The target is a bacterial Rieske domain-containing protein.

Target sequence: MTEFVKAASVSELQPGSVKEVRINGRTLAICNVAGKCFALDNQCAHRGGPLGQGILDGENIECPWHGWRFDVKTGAVGKSANVKVVTYEVKIEGSDILVAI

Starting binder sequence: AVEIFDADGNLVARADRDSPALPGLFRLDGAVRIVADGRTFRFPRPPSPSYEAQVRIFRDRRSGDLLVRVLHRNENSDDPNDISGVEIFRLAR

Folding the sequences together gives this model.
Amino acid sequence: MTEFVKAASVSELQPGSVKEVRINGRTLAICNVAGKCFALDNQCAHRGGPLGQGILDGENIECPWHGWRFDVKTGAVGKSANVKVVTYEVKIEGSDILVAI
Amino acid sequence: AVEIFDADGNLVARADRDSPALPGLFRLDGAVRIVADGRTFRFPRPPSPSYEAQVRIFRDRRSGDLLVRVLHRNENSDDPNDISGVEIFRLAR
């Protein structure tokens, strides 16, 4: 069953940053791209590195381990989307960042 | 403590285990030398002018250890993950 769950407060996620959050036994990477938030599985599709501890570079999260970059909108690696991570729908209500789990 | 030097011997980054903030990503065009706890680790220069060395220091959340990642990336490639080499150095207590 999919429902929106609070992942973080807006104040916890500055524009240009990425953060790990743990929700109901899942770990996600959430990021703020110029005021718009995105959520992805935290586990890098390469070797499992923690995407939420990486770097947000434009509309890509760069994994801290081996530098793979994932499009925050699609979870894909480049245009050749053979490797990707799961993305989640995000909405902002007041000061809350909500993620559809 | 960990110290990172460029090919000319300049210190480009420094971090301690108890540093409240860690340096971000550094981009270098030559060999990288990492000095930690009296030990020296070396990462070779990029394989061609198309690649640069990219260095990042981060902390393992479980252990608190510092990790230094060094890789060679071609930022001008059609492949967004055109990476020719990578090393991760763990700096335990």
């Amino acid at each position: 069953m999919t429902e929106f769950v609070k992942a973080a407060s807006v104040s916890e996620l500055q524009p240009g940053s990425v953060k790990e959050v743990r929700i109901n036994g899942r770990t996600l990477a959430i990021c703020n791209v110029a005021g718009k938030c995105f959520a992805l599985d935290n586990q890098c599709a390469h070797r499992g590195g923690p995407l939420g501890q990486g770097i947000l570079d434009g509309e890509n999260i760069e994994c801290p381990w081996h530098g793979w970059r994932f499009d925050v909108k699609t979870g894909a690696v480049g245009k050749s989307a053979n490797v990707k991570v799961v993305t989640y729908e995000v909405k902002i209500e007041g000061s809350d960042i909500l993620v559809a789990i | 403590a960990v110290e990172i030097f460029d090919a000319d011997g300049n210190l480009v980054a420094r971090a301690d285990r108890d540093s409240p903030a860690l340096p971000g990503l550094f981009r270098l065009d030559g060999a990288v030398r990492i000095v930690a706890d009296g030990r020296t680790f070396r990462f070779p220069r990029p394989p061609s002018p198309s690649y640069e060395a990219q260095v990042r220091i981060f902390r393992d959340r479980r252990s608190g250890d510092l990790l230094v990642r060094v890789l060679h990336r071609n930022e001008n490639s059609d492949d967004p993950n055109d990476i020719s080499g990578v090393e991760i150095f763990r700096l335990a207590r």

Every structure and every effect on binding described here is a computational prediction, not a measurement.

## Step 1: position 73

Is predicted binding lower or higher after binder Arg73 to Gln? Lower than for the reference, the best design so far, which is here the starting binder.

On its strand, Arg73 forms a salt bridge with target Glu62, hydrogen-bonds to the backbone of Gly67 and lies against the target's Arg69 despite their like charges. Glutamine is shorter and neutral, so it cannot form the salt bridge. The variant has no reliably placed complex from which to read new contacts.

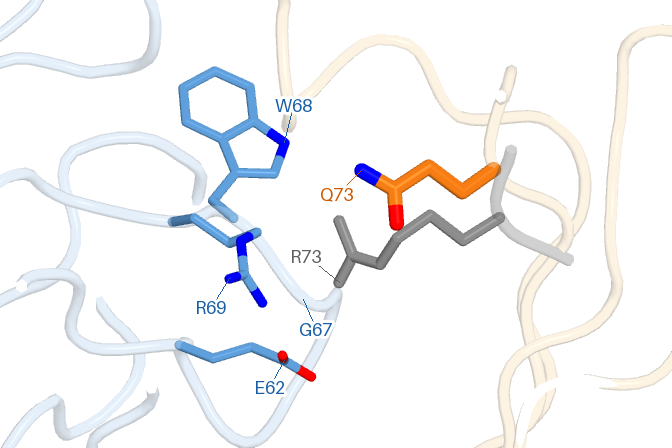
Binder Arg73 to Gln near target Glu62, Gly67, Trp68 and Arg69, with the old side chain gray, the new one orange and target residues blue. These views use one predicted model apiece and draw its polar contacts as dashes; the text follows the consensus of the predictions, so the two can differ.

## Step 2: position 73

Binder Arg73 to Phe would impair predicted recognition of the target. True? True, recognition would be impaired.

A phenyl ring offers packing surface, but neither a charge for target Glu62 nor a hydrogen-bond donor for Gly67. The binder's placement becomes uncertain, suggesting that bulk cannot replace those polar contacts.

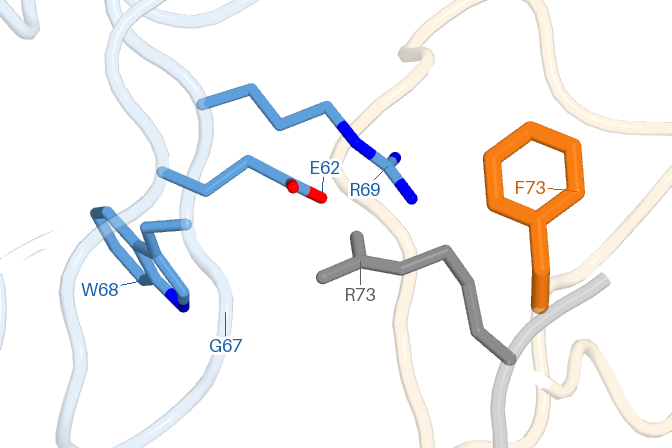
Binder Arg73 to Phe near target Glu62, Gly67, Trp68 and Arg69.

## Step 3: position 56

In short, what is the expected effect of binder Arg56 to His? It is expected to enhance binding, and this variant becomes the reference.

Arg56, on a strand, rests against target Ile55. Histidine keeps that contact and adds Pro64, while binder Leu25 also comes to lie on Ile55. A compact, mostly uncharged ring probably suits this nonpolar patch better than a long, charged chain.

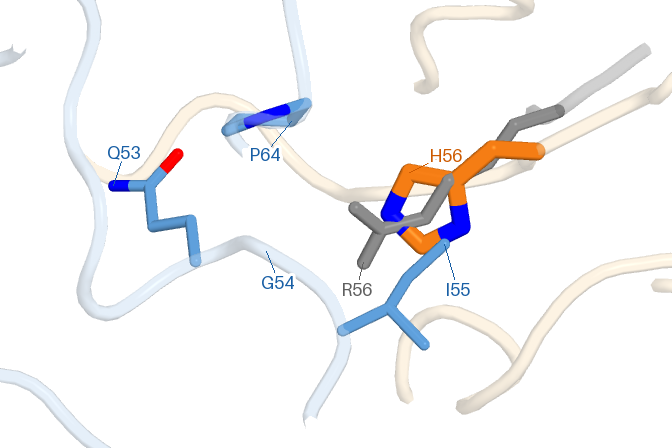
Binder Arg56 to His near target Gln53, Gly54, Ile55 and Pro64.

## Step 4: position 73

With His56 in place, is predicted binding lower or higher after binder Arg73 to Ile? Much lower.

In the reference, Arg73 retains its bonds to target Glu62 and Gly67 and nestles against Gly67 and Arg69. Short, branched isoleucine can supply neither bond, a likely reason that no dependable binding arrangement emerges.

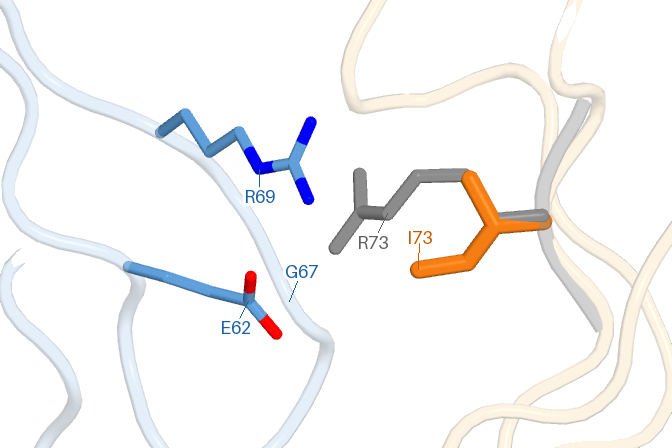
Binder Arg73 to Ile, overlaid on the earlier design's pose, near target Glu62, Gly67 and Arg69.

## Step 5: position 73

Binder Arg73 to Gln, now combined with His56, would impair predicted recognition. True? True, and by a large margin.

Glutamine can donate hydrogen bonds but lacks arginine's reach and its charge for target Glu62. The complex is again uncertain, so His56 does not appear to compensate.

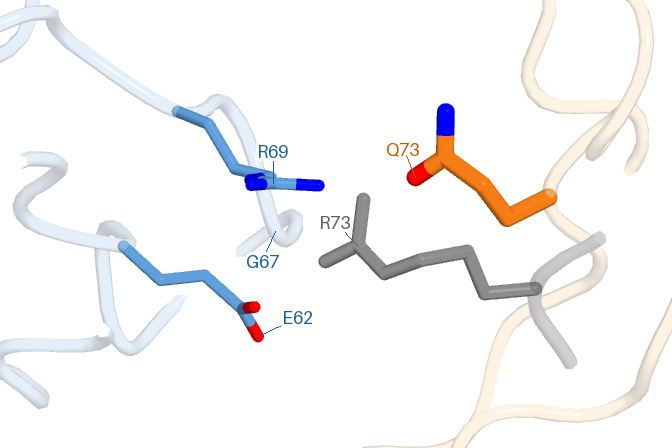
Binder Arg73 to Gln near target Glu62, Gly67 and Arg69.

## Step 6: position 71

What is binder Leu71 to Phe expected to do? It is expected to diminish binding sharply.

Leu71, on the same strand as Arg73, only grazes target His66 and Gly67. With phenylalanine, the binder has no convincing placement. The ring may crowd the target or disturb the binder's own packing, though leucine's faint contacts do not establish the cause.

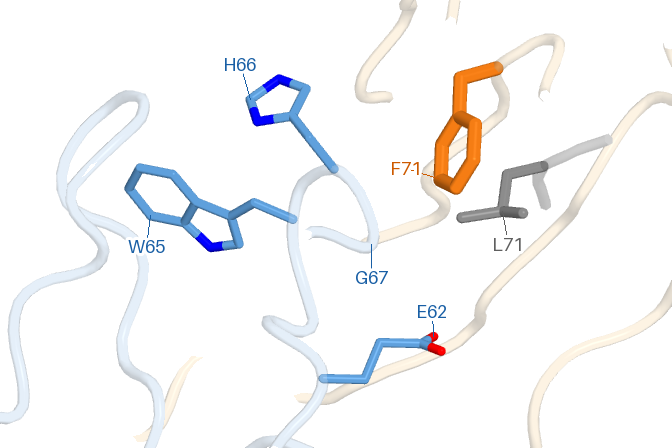
Binder Leu71 to Phe near target Glu62, Trp65, His66 and Gly67.

## Step 7: position 73

Does binder Arg73 to Met make predicted binding lower or higher? Much lower.

Methionine mimics arginine's long, flexible stem without the charged tip that engages target Glu62 and Gly67, and the complex cannot be placed reliably. Every replacement tried here removes that tip, which points to it as the important feature.

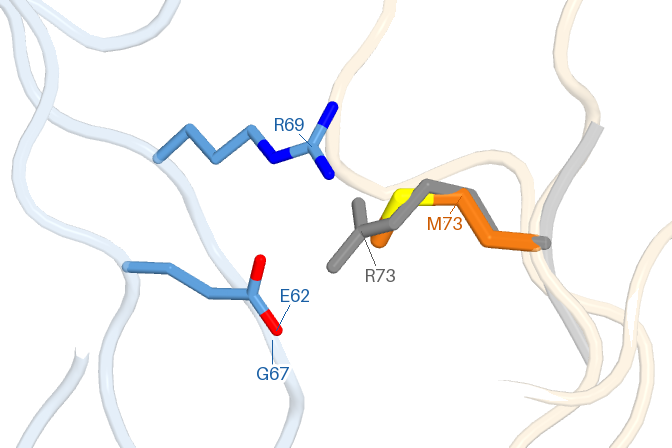
Binder Arg73 to Met, overlaid on the earlier design's pose, near target Glu62, Gly67 and Arg69.

## Step 8: position 88

Binder Ile88 to Leu would impair predicted recognition. True? Not true; recognition would improve greatly, and Leu88 joins His56 in the reference.

Both side chains sit against target Trp65 from a binder strand. Elsewhere, binder Phe58 gains contact with target Ile55, the backbone of binder Arg61 hydrogen-bonds to Gln53, and the binder's Arg69 meets His66. Binder Leu25 leaves Ile55, and binder Arg27 is no longer near the like charge of target Arg69. Leucine branches farther from the backbone than isoleucine, which may let the whole interface settle more comfortably.

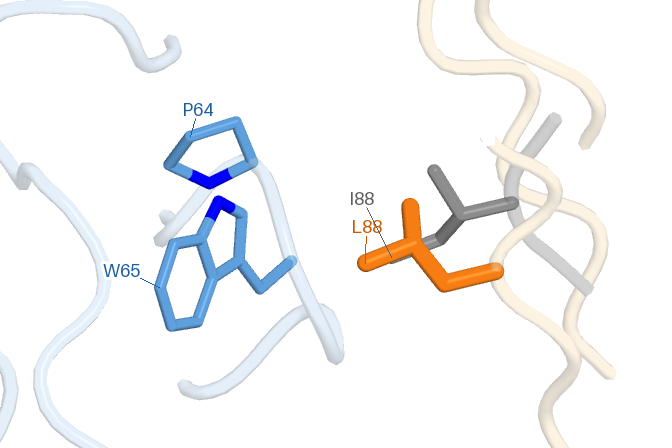
Binder Ile88 to Leu near target Pro64 and Trp65.

## Step 9: position 58

Briefly, what effect should binder Phe58 to Ile have? It is expected to diminish binding, so the reference keeps phenylalanine.

From its strand, Phe58 spans target Ile55 and Pro64, whereas isoleucine reaches only Pro64. Binder Arg61 also loses its backbone hydrogen bond to Gln53, and binder Asn81 stops resting on target Arg69. The broad ring seems to cover this surface better than a smaller aliphatic group.

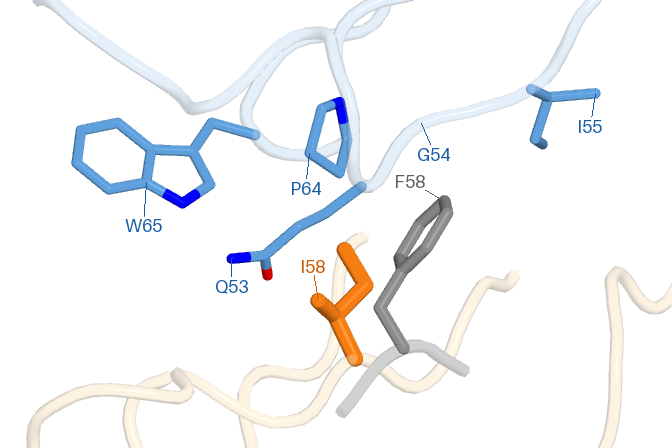
Binder Phe58 to Ile near target Gln53, Gly54, Ile55, Pro64 and Trp65.

## Step 10: position 67

Is predicted binding lower or higher after binder Leu67 to Ile? Lower.

Leu67, a strand residue, just brushes target Trp65, while isoleucine makes no consistent target contact. The binder's Arg69 trades contact with His66 for packing and a backbone hydrogen bond at Pro64. Binder Phe58 slips off Ile55, and binder Asn81 loses its packing on target Arg69. The altered branching may shift the neighbouring side chains unfavorably.

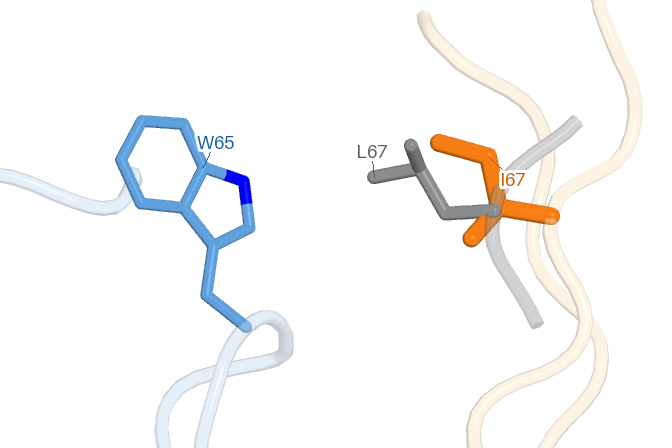
Binder Leu67 to Ile near target Trp65.

## Step 11: position 61

Binder Arg61 to Met would impair predicted recognition. True? Not true; recognition stays essentially steady, and the reference retains arginine.

In this loop, either residue lies against target Gln53 and hydrogen-bonds to it through the binder's backbone. Neither contact requires a charge, which probably explains the tolerance.

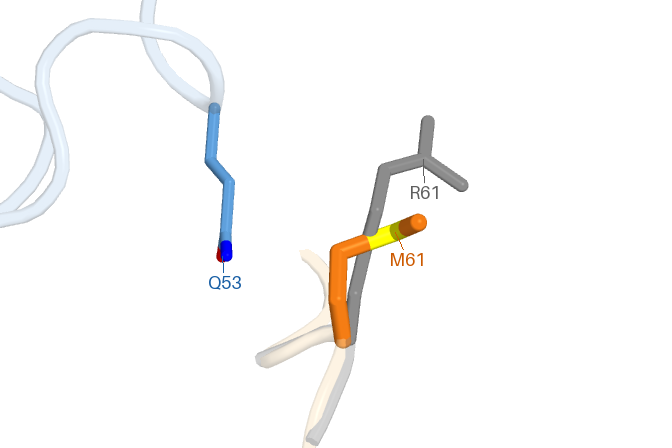
Binder Arg61 to Met near target Gln53.

## Step 12: position 71

With Leu88 present, what is the expected effect of binder Leu71 to Phe? It is expected to diminish binding greatly.

Leucine still makes only glancing contact with target His66 and Gly67, and phenylalanine again leaves the complex poorly defined. The repeat suggests limited room here, although the contacts cannot confirm it.

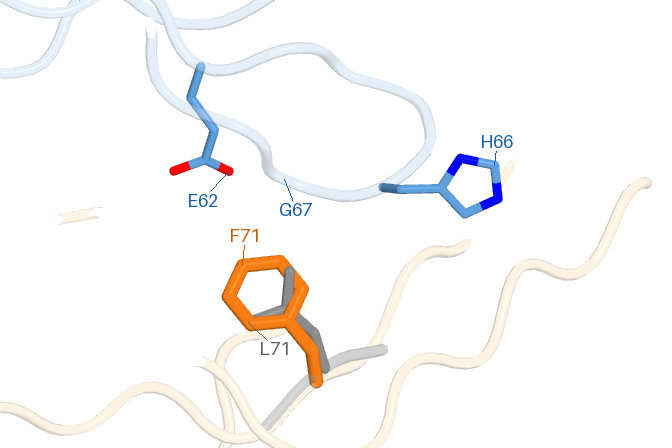
Binder Leu71 to Phe near target Glu62, His66 and Gly67.

## Step 13: position 81

After binder Asn81 to Arg, is predicted binding lower or higher? Much lower.

Asn81, in a loop, lies against target Arg69 and hydrogen-bonds to its backbone. Arginine gives up both contacts and rests on Trp68 and Val77. Binder Pro80 also meets Val77, but binder Arg27 approaches the like charge of target Arg69. Binder Phe58 loses Ile55, binder Arg61 loses its bond to Gln53, and the binder's Arg69 leaves His66. A long, positive side chain probably fits poorly beside the target's own arginine.

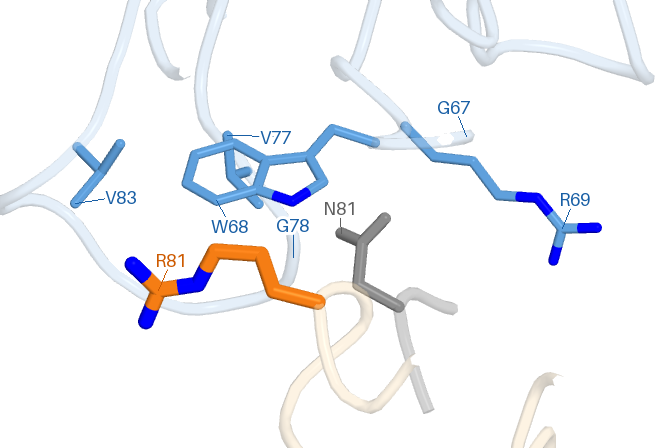
Binder Asn81 to Arg near target Gly67, Trp68, Arg69, Val77, Gly78 and Val83.

## Step 14: position 61

Binder Arg61 to Pro would impair predicted recognition. True? True, recognition would be severely impaired.

Proline still touches target Gln53, but the backbone hydrogen bond disappears, as does the contact of binder Phe58 with Ile55. Proline has no backbone NH and restricts the loop's shape. Since methionine is tolerated, the backbone is a likelier cause than the lost charge.

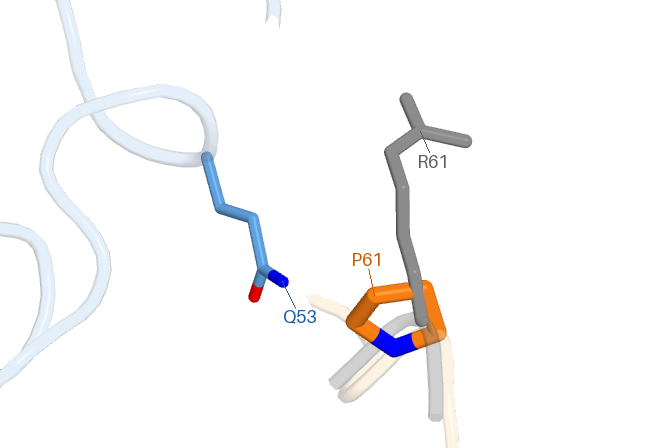
Binder Arg61 to Pro near target Gln53.

## Step 15: position 88

What is expected from binder Leu88 to Met? Greatly diminished binding.

Methionine still lies on target Trp65, but binder Arg61 loses its backbone bond to Gln53 and binder Asn81 its packing on target Arg69. Isoleucine, leucine and methionine all reach Trp65, so the preference for leucine probably reflects its exact shape and how it seats the binder.

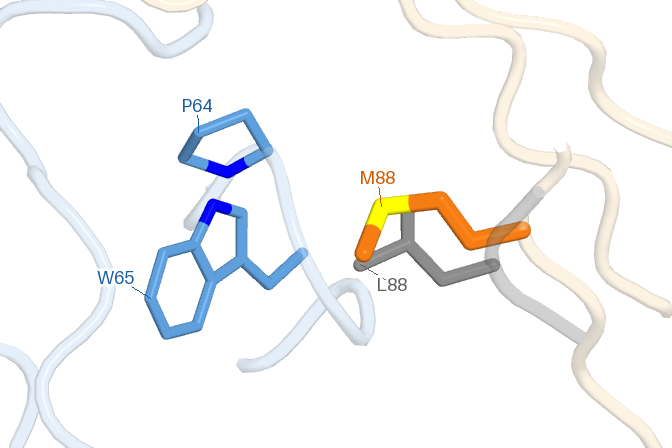
Binder Leu88 to Met near target Pro64 and Trp65.

## Step 16: position 60

Is predicted binding lower or higher after binder Asp60 to Glu? Much higher, and the variant becomes the reference.

Asp60, on a strand, scarcely reaches target Gln53. Glutamate, one carbon longer with the same charge, hydrogen-bonds to Trp65 and lies against it. Binder Phe58 moves from Ile55 to Gln53, the backbone of binder Arg59 bonds to Gln53, and binder Arg62 bonds to the backbone of Gly48. The binder's Arg69 gives up its packing on Trp65 and its bond to the backbone of Cys63. The extra reach plausibly lets the carboxylate meet the tryptophan's ring NH and draws the adjoining loop toward the target.

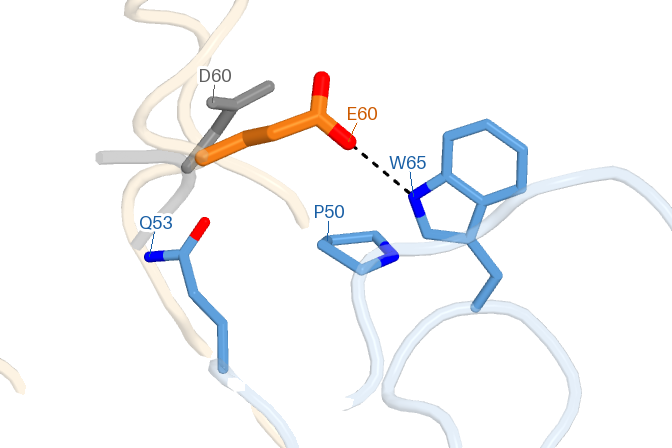
Binder Asp60 to Glu near target Pro50, Gln53 and Trp65.

## The resulting design and the target's preferences

The best design overall carries Arg56 to His, Ile88 to Leu and Asp60 to Glu. Its interface is modelled with confidence, and it is predicted to bind far better than the starting binder.

Its sequence: AVEIFDADGNLVARADRDSPALPGLFRLDGAVRIVADGRTFRFPRPPSPSYEAQVHIFRERRSGDLLVRVLHRNENSDDPNDISGVELFRLAR

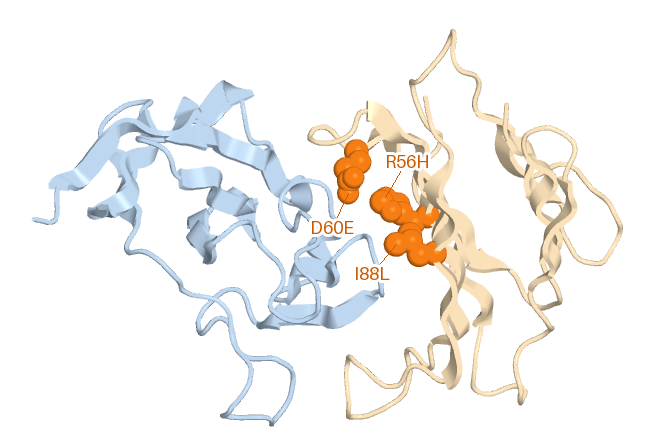
The whole final complex, with the target pale blue, the binder pale orange and side chains that differ from the start as orange spheres.

The predictions favor arginine at binder position 73, bridging to target Glu62 and bonding to the backbone of Gly67, and a small polar asparagine at 81 for the backbone of target Arg69. Target Trp65 is best served by leucine at binder position 88 and glutamate at 60. Rings suit the surface around target Pro64, with histidine at binder position 56 also covering Ile55 and phenylalanine at 58 also covering Pro50 and Gln53.

Binder position 61 appears to need a backbone able to bond to target Gln53. Its charge seems dispensable where tested, although Arg61 pairs with target Glu20 in the best design. Binder Arg69 and Glu75 form salt bridges with target Glu62 and Arg69, respectively, but neither is tested by an edit.

The predictions disfavor uncharged replacements at binder position 73, phenylalanine at 71, arginine at 81, proline at 61, methionine at 88 and isoleucine at 58 or 67. They favor keeping the leucines at 67 and 71, however lightly these touch the target.